The target is a PTS EIIB type-2 domain-containing protein from Bacillota: MKIACVCAMGLGSSLILRMTVETALKQLHMKDVEVEVVDTSTARGSQADIIVSSHSFCEQLSDMGVAMIEVVNYTDANYIKEQLQKILFAQ

The starting antibody Fv, numbered sequentially along its heavy (H:) and light (L:) chains: VH: EVQLQQSGAELVKPGASVKLSCTASGFTDDDYLIHWVKQRPEKGLEWIGRIAADDGETKYDPKFQDKATITADTSSNTAYLQLSSLTSEDTAVYYCAGEDESPLGYWGQGTTLTVSS VL: DIQMTQSPASLSASVGETVTITCRASGNLFNFVAWYQQKQGKSPQLLVYNAKKLGDGVPSRFSGSGSGTQYSLKINSLQPEDFGSYYCQHDNGVLSTFGGGTKLEIK

Every structure and binding effect here is a computed prediction, not a measurement.

## L:F32V, L:G93H

We begin with L:F32V and L:G93H. L:F32 rests on the target's M1, M30 and V33 (unprefixed residues are always the target's), while L:G93 grazes L28 and H29. With these mutations, the binder is predicted to bind less strongly. The histidine hydrogen-bonds to the L28 backbone, but valine hardly reaches M1, probably too short for this hydrophobic patch.

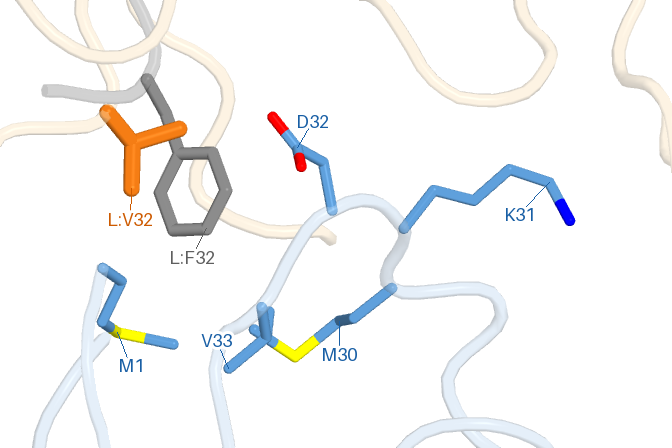
L:F32V near M1, M30 and V33, with the old side chain gray, the new orange and the target's residues blue. Throughout, dashed lines are the polar contacts of just the one model drawn; the description keeps to bonds found in a majority of the models.

## H:D100Q, L:N28R

H:D100Q and L:N28R replace residues that brush K31 and Q91, respectively. Modeling suggests the binder loses affinity. Arginine forms a salt bridge with D49, but the L:N50 hydrogen bond to D32 and L:V94 packing on L28 disappear, perhaps outweighing it.

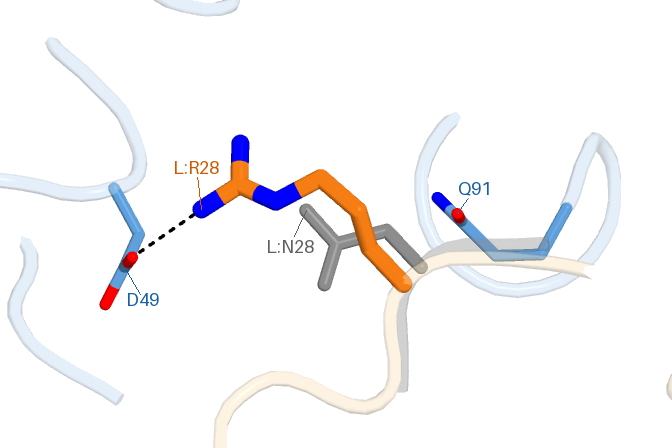
L:N28R with D49 and Q91.

## H:A53L, H:E101D, L:D91I, L:N92T

Now take H:A53L, H:E101D, L:D91I and L:N92T. H:E101 skims K31, L:N92 skims M30 and L88, and the others have no steady contact. Predicted affinity increases, making this the incumbent. Only the threonine settles against the target, on F89; L:H90 joins it, and L:F32 gains L88. Better hydrophobic coverage may be the reason, though we cannot credit one mutation.

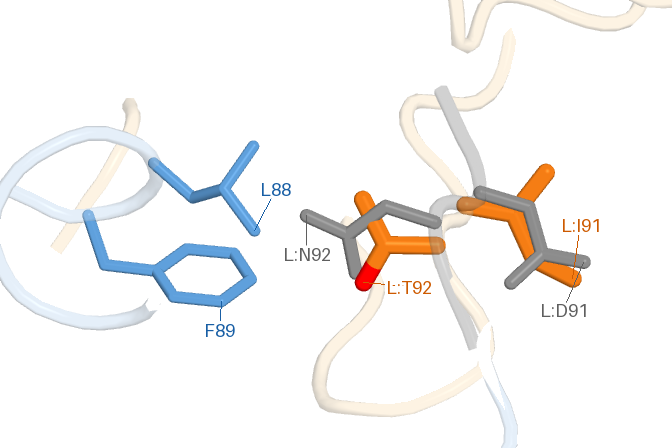
L:N92T and L:D91I with L88 and F89.

## H:E57D, H:L104M

H:E57D shortens a side chain grazing Q27 and H29, while H:L104M changes one without steady contact. The modeled complex suggests tighter binding, so both are carried forward. H:D57 now packs against H29, and H:D31 hydrogen-bonds to it. The histidine plausibly suits these short acidic neighbors; the methionine makes no lasting contact.

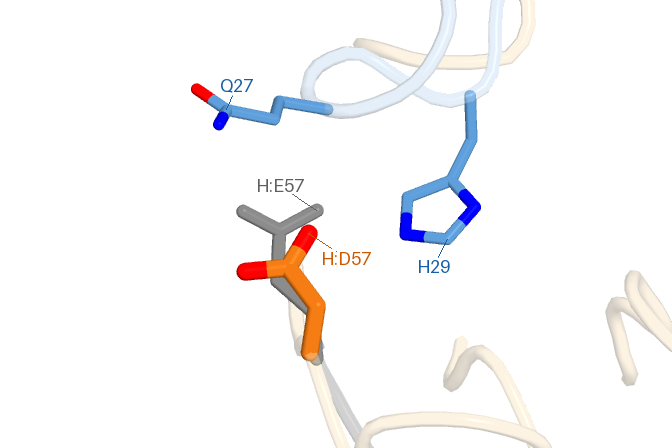
H:E57D with Q27 and H29.

## H:D31S, H:D54F, H:D57Y, L:L95N

H:D31S, H:D54F and H:D57Y replace three aspartates around H29, the first also hydrogen-bonded to K31; L:L95N replaces a leucine on F89. This variant is predicted to perform far worse than the incumbent. Asparagine still meets F89, but serine loses both hydrogen bonds and neither aromatic ring packs firmly. Stripping the acids around H29 is a likely cost.

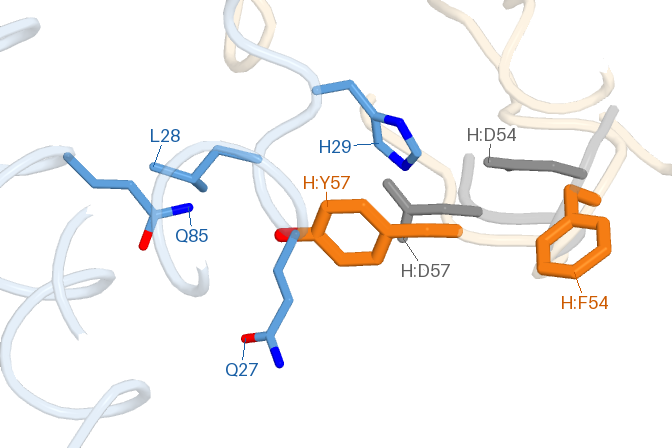
H:D57Y and H:D54F with Q27, L28, H29 and Q85.

## H:D54A, H:K59F, L:F30T, L:N50I

Next come H:D54A, H:K59F, L:F30T and L:N50I. The heavy-chain residues lightly touch H29 and Q85, respectively. L:F30 covers M1, D49, I87 and L88, and L:N50 hydrogen-bonds to D32. For predicted binding, the combination is very harmful. No reliable pose emerges, but threonine presumably cannot fill the ring's space, and isoleucine's side chain cannot hydrogen-bond.

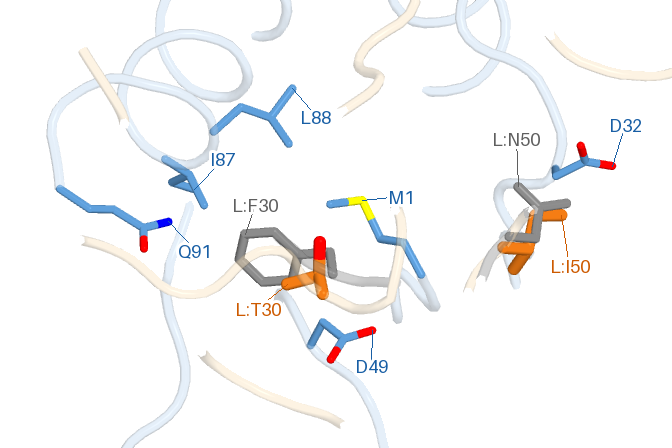
L:F30T and L:N50I, laid onto the earlier design's pose, with M1, D32, D49, I87 and L88.

## H:R50K, L:N50S, L:H90L, L:L95I

H:R50K changes a residue brushing L28 and H29, L:N50S changes D32's partner, and L:H90L and L:L95I change two residues on F89. So mutated, the binder is expected to bind far less strongly. Serine keeps the hydrogen bond and isoleucine keeps F89, but positions L:90 and L:92 both let go of that ring. Thinner packing there may contribute, as may the lost H:D31 bond to H29.

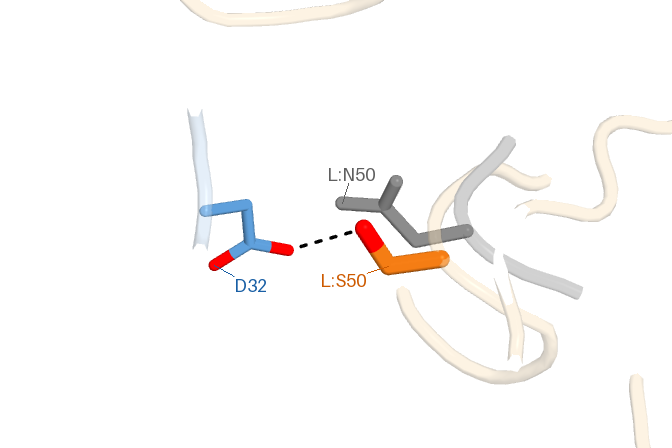
L:N50S with D32.

## L:N50D, L:L95H

L:N50D and L:L95H revisit the hydrogen bond to D32 and the packing on F89. Modeling indicates a loss of affinity. Histidine still lies against F89, but the new aspartate puts a negative charge beside D32. Repulsion replacing a hydrogen bond is the likeliest explanation.

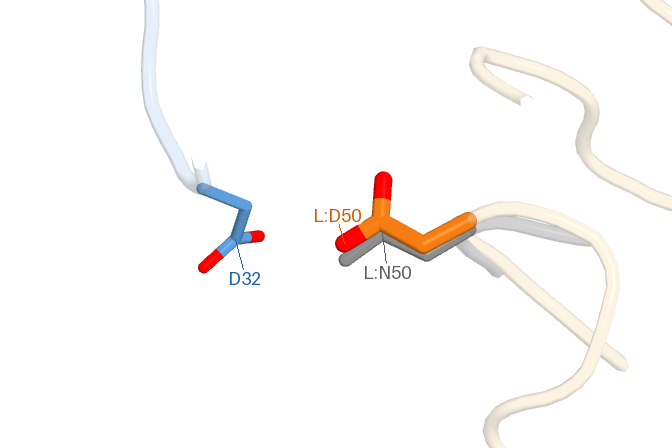
L:N50D with D32.

## H:D31N, L:F30K

H:D31N neutralizes the residue bonded to H29 and K31, and L:F30K replaces the ring on M1, D49, I87 and L88. Computed affinity falls sharply, and the binder finds no dependable placement. You might expect lysine to pair with D49, but the other neighbors are hydrophobic and probably accommodate a charge poorly.

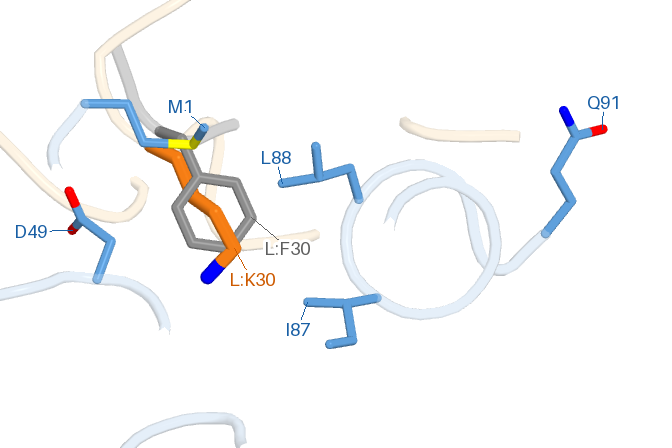
L:F30K with M1, D49, I87, L88 and Q91.

## H:S102T, L:T92N

H:S102T alters a residue with no steady contact, while L:T92N returns the threonine on F89 to asparagine. The model suggests looser binding than the incumbent's. Asparagine leaves F89, L:F32 loses L88, and H:D31 loses its hydrogen bonds. This partly mirrors the earlier gain, suggesting that threonine's methyl group suits the spot, although H:S102T may contribute.

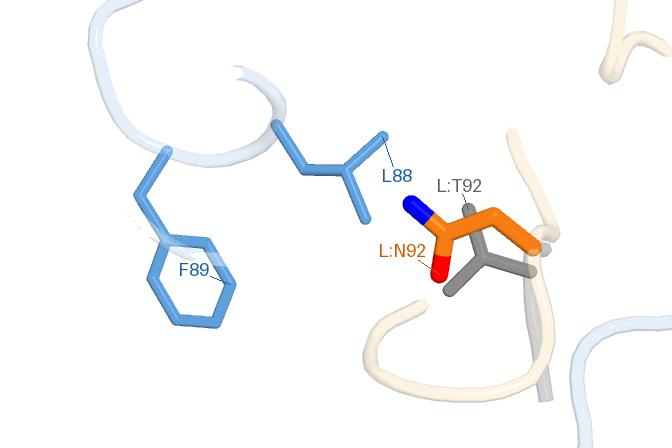
L:T92N with L88 and F89.

## L:G27R, L:N28I, L:F30N, L:F32A

L:G27R, L:N28I, L:F30N and L:F32A all fall in one loop. The first two positions graze Q91 and L88, respectively; the phenylalanines together cover M1, M30, D49, I87 and L88. The variant is predicted to fare far worse, with no trustworthy pose. Removing both rings probably takes away the main hydrophobic anchor.

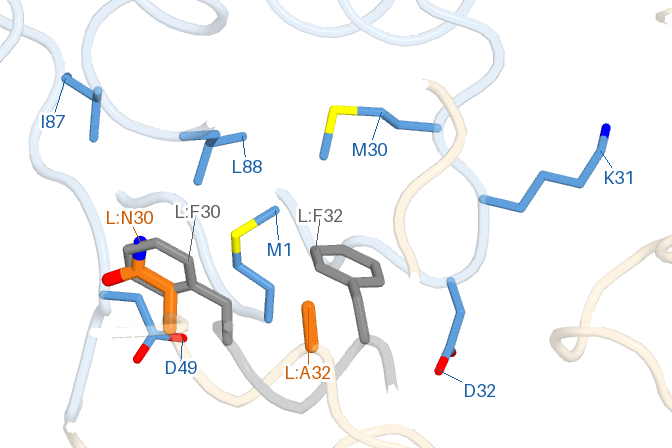
L:F30N and L:F32A with M1, M30, I87 and L88.

## H:D31Q, L:F30S, L:T92W, L:G93S

Consider H:D31Q, L:F30S, L:T92W and L:G93S. The aspartate bonds to H29 and K31, the phenylalanine covers the M1 patch, threonine meets F89, and glycine skims L28 and H29. These mutations are severely harmful to predicted binding. The pose is again uncertain, as in every variant lacking L:F30, which implicates that ring without isolating it.

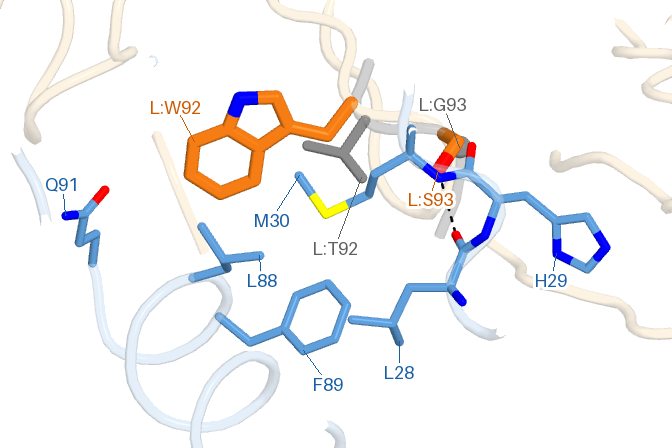
L:T92W and L:G93S with L28, H29, M30, L88 and F89.

## H:D54W, L:N28D

H:D54W and L:N28D replace residues just touching H29 and L88, respectively. With both, the binder is expected to bind much less strongly. Tryptophan packs on H29 and L:D28 makes a backbone hydrogen bond with Q91, while H:D31 loses its bond to H29. These contacts hardly explain so large a drop.

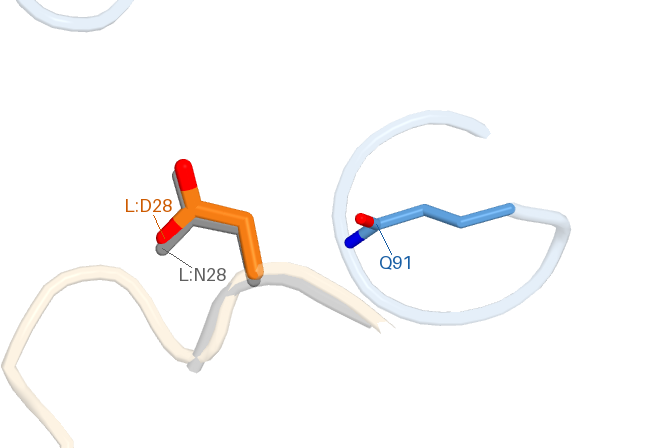
L:N28D with Q91.

## H:L33Y, H:D54Q

H:L33Y enlarges a residue packed on H29, and H:D54Q neutralizes one grazing it. Modeling suggests a large loss of affinity. Tyrosine bonds to the H29 backbone and reaches K31, but H:D31 loses both hydrogen bonds and H:A52 leaves H29. The ring may crowd its neighbors, though every variant replacing H:D54 also fares badly.

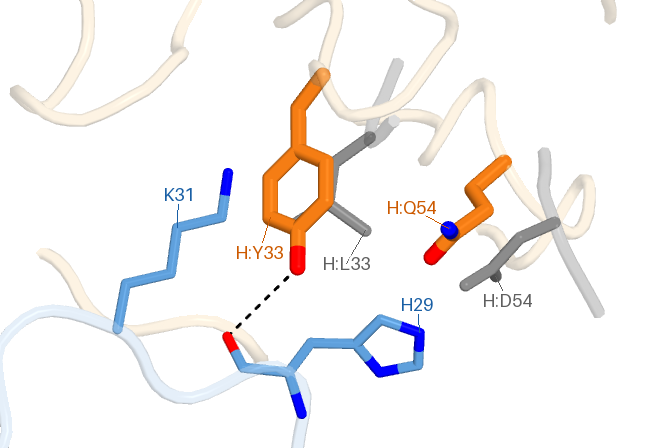
H:L33Y and H:D54Q with H29 and K31.

## H:E99D, L:L29A

H:E99D shortens a glutamate salt-bridged to K31, and L:L29A trims a leucine with no steady target contact. Predicted affinity increases, and both mutations stay. Neither new residue holds the target, and L:T92 leaves F89, while L:S26 gains a hydrogen bond to Q91. The loops may settle differently, but the contacts leave the gain largely unexplained.

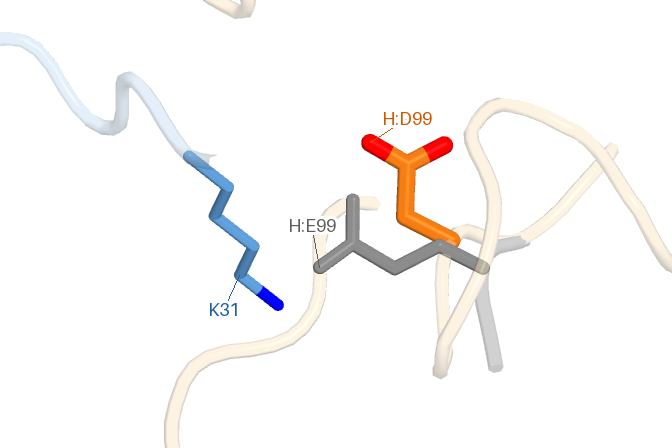
H:E99D with K31.

## What the target wants

That variant is the best overall, predicted to bind far better than the start, with a confidently modeled interface: VH: EVQLQQSGAELVKPGASVKLSCTASGFTDDDYLIHWVKQRPEKGLEWIGRIALDDGDTKYDPKFQDKATITADTSSNTAYLQLSSLTSEDTAVYYCAGDDDSPMGYWGQGTTLTVSS VL: DIQMTQSPASLSASVGETVTITCRASGNAFNFVAWYQQKQGKSPQLLVYNAKKLGDGVPSRFSGSGSGTQYSLKINSLQPEDFGSYYCQHITGVLSTFGGGTKLEIK

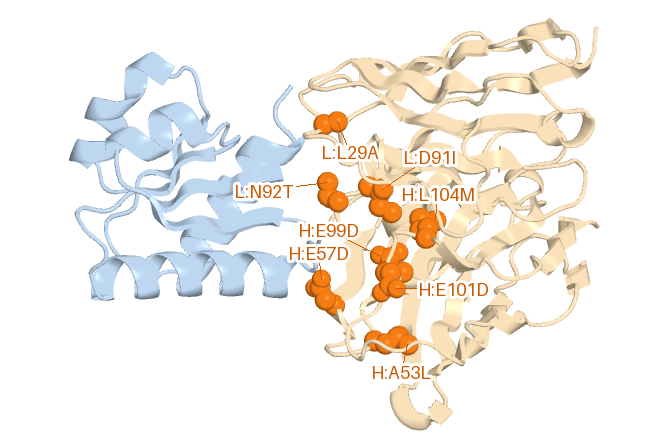
The final complex, with the target pale blue, the binder pale orange and side chains differing from the start as orange spheres.

The predictions favor aromatic rings at L:F30 and L:F32, covering M1, M30, V33, I87 and L88. F89 takes packing from L:I2, L:H90, L:V94 and L:L95, and threonine looks preferable to asparagine at L:92. Opposite D32, they favor a neutral hydrogen-bond donor, L:N50.

On the heavy chain, they favor short acids: H:D29 and H:D31 pair with K31, H:D31 also with K26, and H:D55 and H:D57 meet H29 alongside the compact H:L33 and H:A52.

They disfavor shrinking either light-chain phenylalanine, placing an acid beside D32, and replacing H:D31 or H:D54 or adding bulky rings around H29. Because mutations always came in groups, each single-position preference remains an inference.